Substitutions in a nanobody against methylmalonyl-CoA epimerase

The target was methylmalonyl-CoA epimerase from Mycobacteriaceae, or possibly one domain of it.

Target sequence: MTMLTVTAPATVDLEDLEQQTVSALADRLRDDHGCELTDSQPRPSEWGNEYQLAPTGRIIVDSHQNTLTVRLRDLAVDAHDLFVAVSSELEQQYDELSTEIG

Starting nanobody, numbered sequentially along the chain: QVQLQESGGGLVQAGGSLRLSCTVSGRIYSASALGWFRQAAGKGREFVAAMSGDGDRTYHTDSVKGRFTISKDSAKNTMYLQMNSLKPEDTAVYYCAHRFLNFGMPEESKYKNWGQGTQVTVSS

Predicted structure:
Amino acid sequence: MTMLTVTAPATVDLEDLEQQTVSALADRLRDDHGCELTDSQPRPSEWGNEYQLAPTGRIIVDSHQNTLTVRLRDLAVDAHDLFVAVSSELEQQYDELSTEIG
Amino acid sequence: QVQLQESGGGLVQAGGSLRLSCTVSGRIYSASALGWFRQAAGKGREFVAAMSGDGDRTYHTDSVKGRFTISKDSAKNTMYLQMNSLKPEDTAVYYCAHRFLNFGMPEESKYKNWGQGTQVTVSS
């Protein structure tokens, strides 16, 4: 399963970065794939913060120290292309932020 | 980072009107929110109005409903607060603010990006 890993400097508010990342994904999912966030408040689980999409799917964000990991579940989309676009956007906005897609 | 700059504050007589502007630098996502808050001298900052990043959802606090209207011009990346029928109790420093994700739009602690504020003074 494809995962986006975002590593940020300690000066970056990680909650804000999570919300920015989810917002960027949500726009692209809506525009390109017809999927929308049903609630911008996440539901915590053993896998992290889960953001529900309609008609199906979830964005799952887990965080530890200065790193976020992002996964998509229950979606028939190529997560790699979405993560490339979002990672490019984030790297443009932050000088010392790094991303990895794996 | 999202940066915000307010303008349009000033002195106005009670019953008058004023339009505040908030110019936003950076991308505004549809799932985000832009808000107006105000702080009167000696008081805490309070929520006034907010809109989703796409402009489809708006919310106004009860004390300003029917008098204040939040709007945006997407071409200019600018949010407005049209304030009509102004009262002396509307006197405050007005701030625009941005948050990612728009659940609970009145919740001040979720807004991480703030302008410097603009003074609105309503004289009797």
């Amino acid at each position: 399963m494809t995962m986006l890993t975002v590593t940020a400097p300690a000066t970056v508010d990680l909650e804000d970065l999570e919300q920015q990342t989810v917002s960027a994904l949500a726009d692209r999912l809506r525009d390109d794939h017809g999927c929308e966030l049903t609630d911008s408040q996440p539901r915590p689980s053993e896998w992290g913060n889960e953001y529900q999409l309609a008609p199906t799917g979830r964005i799952i964000v887990d965080s530890h120290q200065n790193t976020l990991t992002v996964r998509l579940r229950d979606l028939a989309v190529d997560a790699h292309d979405l993560f490339v676009a979002v990672s490019s956007e984030l790297e443009q906005q932050y000088d010392e932020l790094s991303t990895e897609i794996g | 980072q999202v940066q915000l700059q307010e303008s349009g504050g000033g002195l106005v007589q009670a019953g008058g009107s004023l339009r505040l502007s908030c110019t936003v630098s950076g991308r505004i996502y549809s799932a985000s929110a832009l808000g107006w808050f105000r702080q009167a001298a000696g008081k805490g900052r309070e929520f006034v109005a907010a809109m989703s990043g796409d402009g489809d959802r708006t919310y106004h606090t009860d004390s300003v409903k029917g008098r204040f209207t939040i709007s945006k011009d997407s071409a200019k990346n600018t949010m407005y607060l049209q304030m009509n029928s102004l009262k002396p109790e509307d006197t405050a420093v007005y701030y625009c603010a941005h948050r990612f994700l728009n659940f609970g739009m009145p919740e001040e602690s979720k807004y991480k990006n703030w302008g410097q504020g603009t003074q609105v003074t309503v004289s009797s």

All structures and binding effects described here were computed, and none was measured.

The first candidate carried L101N in the binder's CDR3 loop, where Leu101 packed against target Gln19, Val22, Ser23, Ser40 and Tyr51. Predicted affinity was far lower than for the starting design, which remained the incumbent. No reliable pose emerged. A polar amide was probably a poor replacement for leucine against the nonpolar surfaces of Val22 and Tyr51.

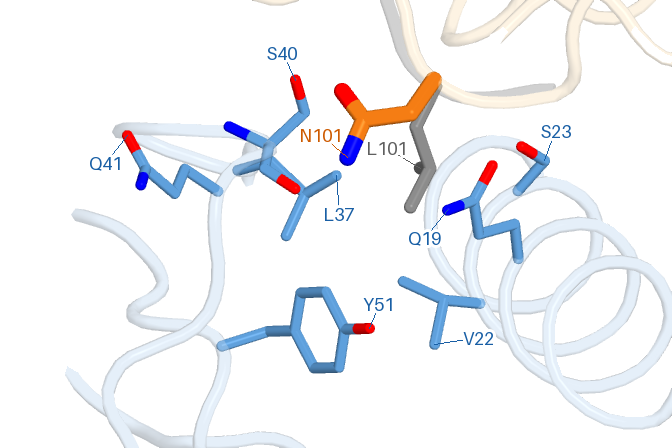
L101N overlaid on the earlier pose near target Val22, Ser40 and Tyr51, with the old side chain gray, the new one orange and target residues blue. Each close-up shows one of several predicted models, with close polar atoms joined by dashes; the text follows the consensus of the predictions, so the two can differ.

Y29R and S30L were made together in CDR1. Binder Tyr29 lay against target Ser23, Ala24, Asp27 and Glu89 and hydrogen-bonded to Glu89, while Ser30 bonded to target Arg30 and, through the backbone, to Asp27. The pair was predicted to weaken binding and was discarded. The binder's placement was uncertain, and losing either the ring or the small polar serine could have been responsible.

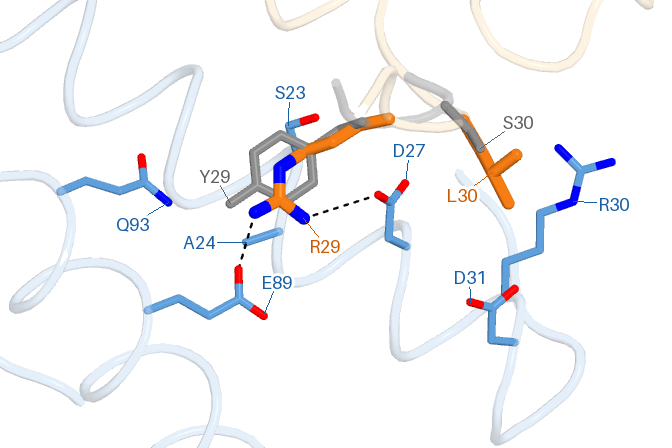
Y29R and S30L beside target Asp27, Arg30 and Glu89.

Y29F removed only the hydroxyl from binder Tyr29, the residue bonded to target Glu89. The modelled interface deteriorated sharply, and the tyrosine stayed. Although no dependable pose was available, the result suggested that a ring alone was insufficient and that the hydrogen bond to the carboxylate mattered.

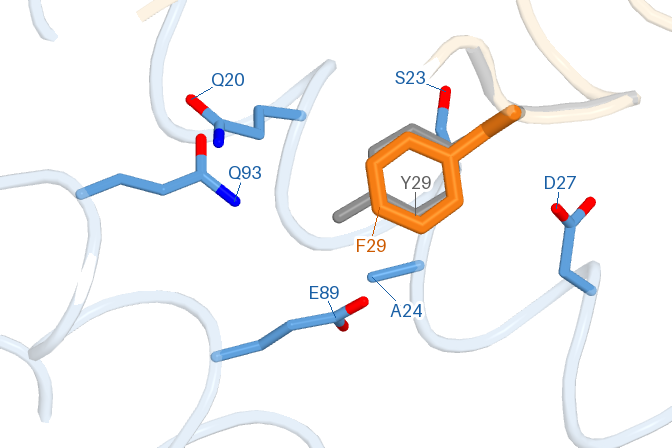
Y29F overlaid on the earlier pose near target Ser23, Asp27 and Glu89.

F100Y added a hydroxyl to CDR3 Phe100, which rested on target Asp16, Gln19 and Gln20. Predicted binding was improved, and this candidate became the incumbent. Tyr100 packed against the same residues. A more polar ring may have suited this polar stretch of helix, but no new contact explained the gain.

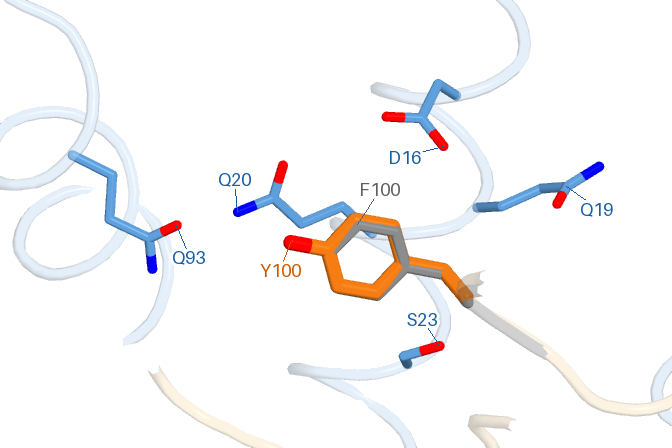
F100Y against target Asp16, Gln19 and Gln20.

The next candidate combined A31Q in CDR1 with K110T in CDR3. In the incumbent, Ala31 grazed target Ser23, Asp27 and Leu37, and Lys110 only brushed target Glu15. Predicted affinity fell steeply, so neither substitution was kept. The complex could not be modelled with confidence. Glutamine may have crowded a space fit for alanine, or threonine may have forfeited an attraction to Glu15.

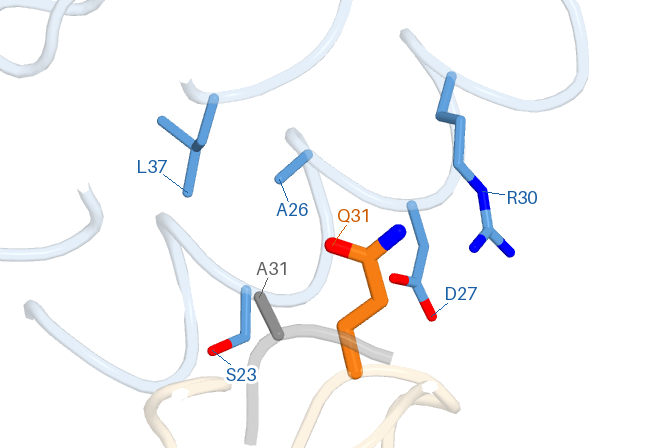
A31Q overlaid on the earlier pose near target Ser23, Asp27 and Leu37.

R57S in CDR2 was paired with E107D in CDR3. Neither original residue made a lasting contact with the target. The modelled interface improved, and both substitutions passed into the incumbent. Ser57 and Asp107 were also out of steady contact, so any benefit was presumably indirect, perhaps through loop shape, and could not be assigned to either alone.

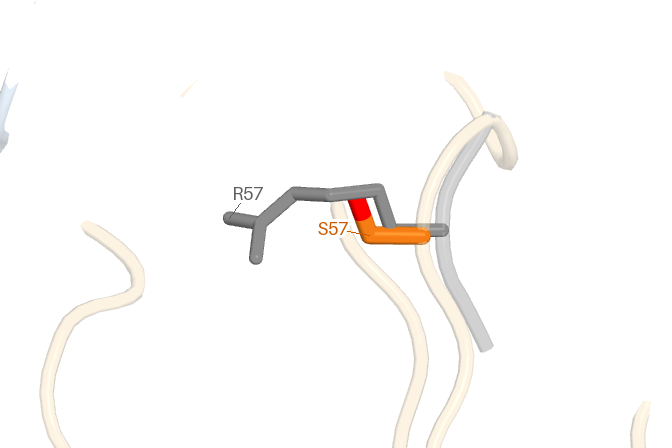
R57S, with no target residue near enough to be drawn.

Y29S and Y100F then altered two binder tyrosines, one bonded to target Glu89 and the other packed on target Asp16, Gln19 and Gln20. Predicted binding was greatly reduced, and the incumbent stood. No trustworthy pose was found. Serine was likely too short to cover the helix or reach Glu89, although this candidate could not separate the two substitutions.

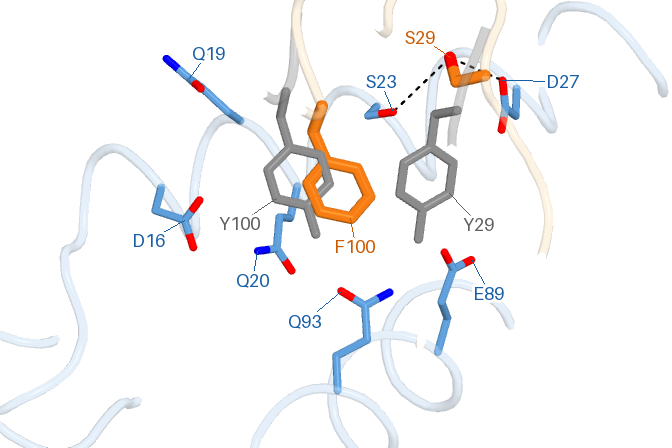
Y29S and Y100F with target Asp16, Gln19, Gln20, Asp27 and Glu89.

Y29T placed a small, branched alcohol where the binder's tyrosine spanned target Ser23, Ala24, Asp27 and Glu89. It was predicted to weaken binding severely and was dropped, with the pose unresolved. Taken with Y29F, this implied that the site needed both the ring and a hydroxyl held at its far end.

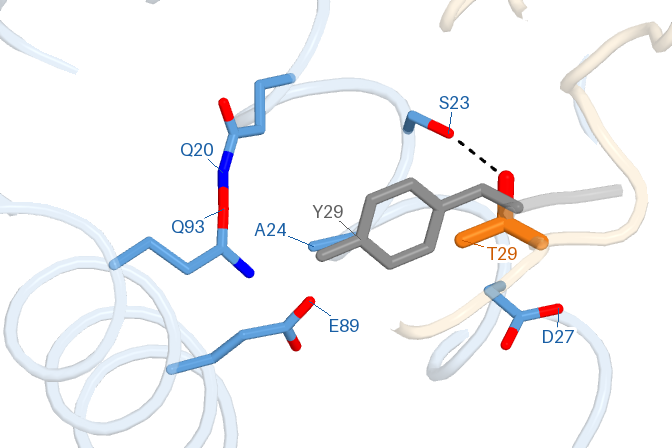
Y29T near target Ser23, Ala24, Asp27 and Glu89.

L101H introduced an imidazole in place of binder Leu101, which in this incumbent contacted target Gln19, Ser40 and Tyr51. Predicted affinity was much lower, and leucine was retained. The model gave no credible pose. Histidine, like asparagine, is polar and ends in a flat group, so both results pointed to a preference for leucine's aliphatic shape.

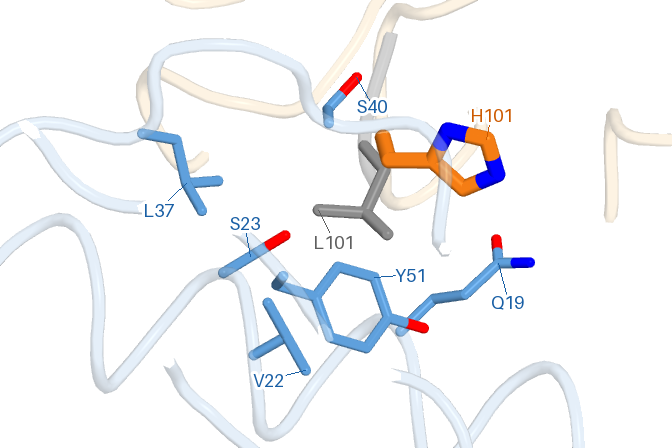
L101H overlaid on the earlier pose near target Gln19, Ser40 and Tyr51.

G104D gave a side chain to a CDR3 glycine that had no persistent target contact. The substitution was predicted to strengthen binding and joined the incumbent. Asp104 lightly touched target Gln41, while a hydrogen bond from binder Arg99 to target Gln19 disappeared. These contacts hardly accounted for the gain, though replacing a flexible glycine may have steadied the loop.

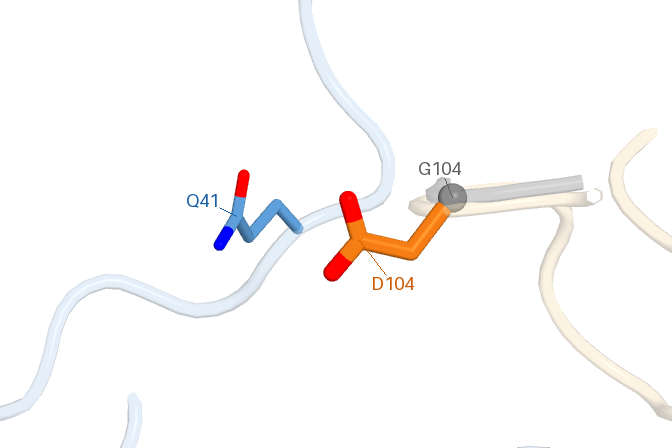
G104D beside target Gln41.

Y100M and D104N came next, both in CDR3. Tyr100 packed on target Asp16, Gln19 and Gln20 and by now made a backbone hydrogen bond to Ser23, while Asp104 skimmed Gln41. The modelled interface deteriorated greatly, and both substitutions were set aside. With no reliable pose, the loss of the flat ring could not be distinguished from the loss of the charge.

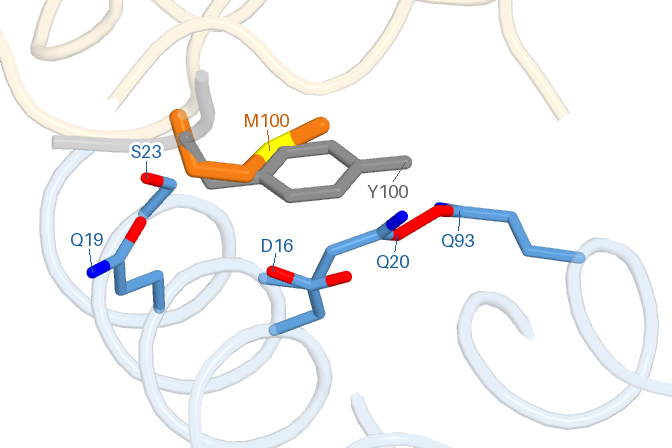
Y100M near target Asp16, Gln19, Gln20 and Ser23.

N113W put a large indole at the end of CDR3, where Asn113 made only marginal contact with target Asp16. Predicted binding was reduced, leaving the incumbent in place. Trp113 nevertheless packed against Asp16 and hydrogen-bonded to it. Binder Arg99 regained its bond to target Gln19, and Leu101 formed a backbone bond to target Ser23 as Tyr100 lost its own. The bulky ring may have shifted the loop at a cost that the added contacts did not repay.

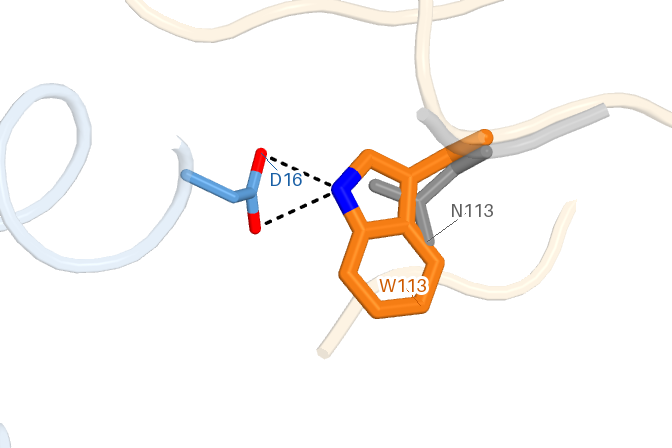
N113W beside target Asp16.

F103L replaced a CDR3 ring that lay across target Ser40, Gln41 and Pro42, at a position with a backbone hydrogen bond to Ser40. Predicted affinity dropped markedly, and phenylalanine was kept. Leu103 still packed on Ser40 and Gln41 but lost Pro42 and the backbone bond. Binder Asn102 and Tyr100 also lost their backbone bonds to target Ser40 and Ser23, and binder Ser30 lost a bond to target Asp27. The ring probably seated CDR3 against the target loop and so supported its neighbours.

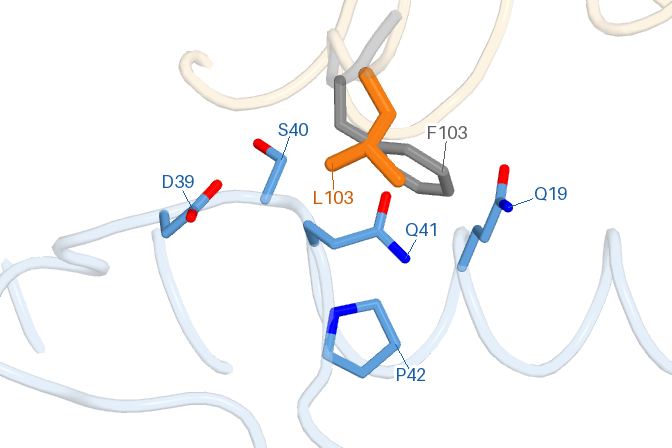
F103L against target Ser40, Gln41 and Pro42.

D104T exchanged the binder aspartate at the edge of target Gln41 for a neutral, branched residue. It was predicted to weaken binding and was not adopted. Thr104 touched Gln41 just as lightly, but contacts moved elsewhere. Binder Ala31 gained backbone bonds to target Ser23 and Asp27, and Tyr100 traded its bond to Ser23 for packing. Target Asp27 lost its salt bridge with binder Arg27 and a hydrogen bond with Ser30. Position 104 therefore seemed to influence how the whole binder sat.

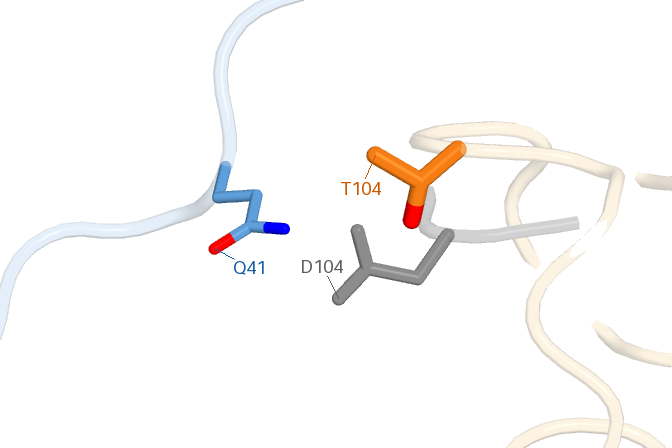
D104T beside target Gln41.

N102Y changed a CDR3 asparagine that hydrogen-bonded to target Ser40 through both backbone and side chain. The modelled interface deteriorated, so asparagine remained. Tyr102 made only glancing contact with Ser40 and lost this bonding. A compact amide apparently fitted the target loop better than a long ring.

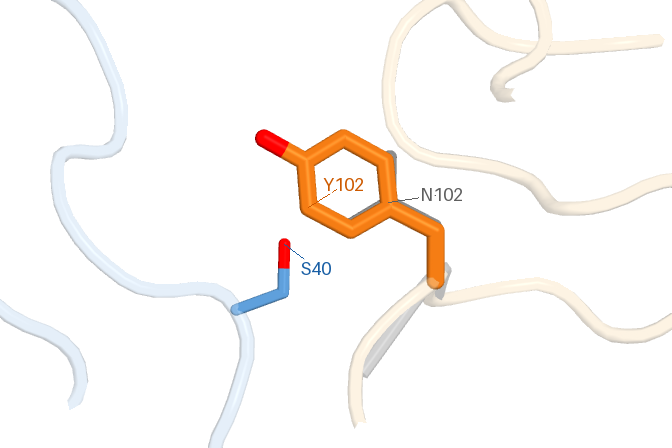
N102Y beside target Ser40.

Y100F, this time alone, removed the hydroxyl from the binder ring on target Asp16, Gln19 and Gln20. Predicted binding was essentially unchanged, and the incumbent kept its tyrosine. Phe100 preserved the packing and the backbone bond to target Ser23. The hydroxyl's earlier advantage thus seemed to depend on the surrounding sequence, and Y29S became the likelier cause of the loss when it was paired with Y100F.

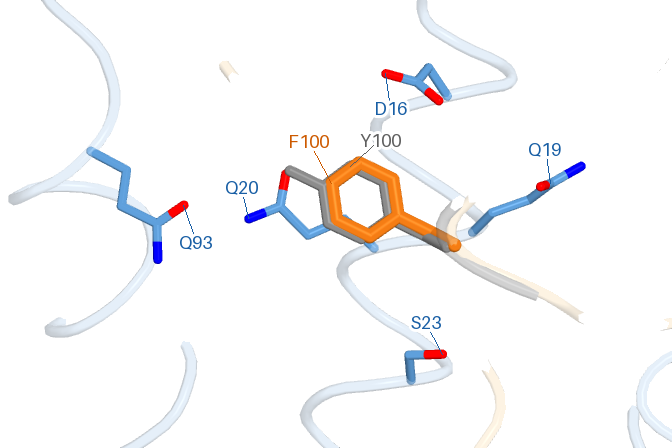
Y100F against target Asp16, Gln19, Gln20 and Ser23.

The best design overall carried R57S, F100Y, G104D and E107D. Its interface was modelled with confidence, and its predicted affinity was far higher than that of the starting nanobody.

Final sequence: QVQLQESGGGLVQAGGSLRLSCTVSGRIYSASALGWFRQAAGKGREFVAAMSGDGDSTYHTDSVKGRFTISKDSAKNTMYLQMNSLKPEDTAVYYCAHRYLNFDMPDESKYKNWGQGTQVTVSS

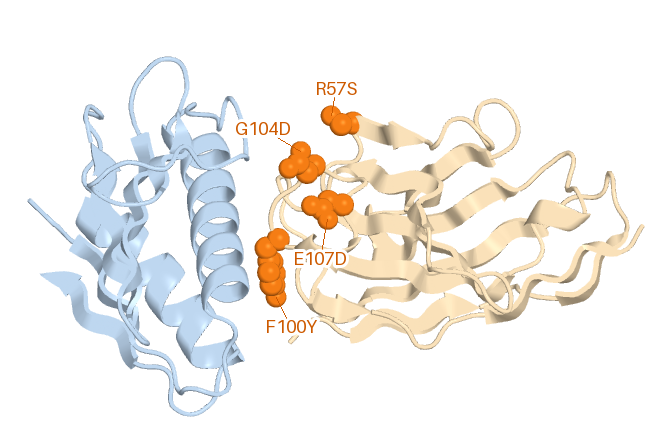
The final complex, with the target pale blue, the binder pale orange and side chains that differ from the start as orange spheres.

The predictions favored a binder that covered the target helix around Gln19 to Asp27 and gripped the loop from Ser40 to Pro42. Binder position 29 called for tyrosine, with its ring on the helix and a hydrogen bond to target Glu89. Position 100 suited either tyrosine or phenylalanine, and position 101 suited leucine against target Val22 and Tyr51. Asparagine at 102 and phenylalanine at 103 held the target loop, and aspartate was the best residue tried at 104. Binder Arg27 formed salt bridges with target Asp27 and Glu89, as Lys112 did with Asp13 and Glu15, and Ser30 bonded to Asp27, but none of these three was varied alone.

The predictions disfavored removing the ring or hydroxyl at 29, placing polar residues at 101, shrinking 103 to leucine, and adding bulky rings at 102 or 113. The modelled gains came from conservative or peripheral substitutions that left the central packing intact.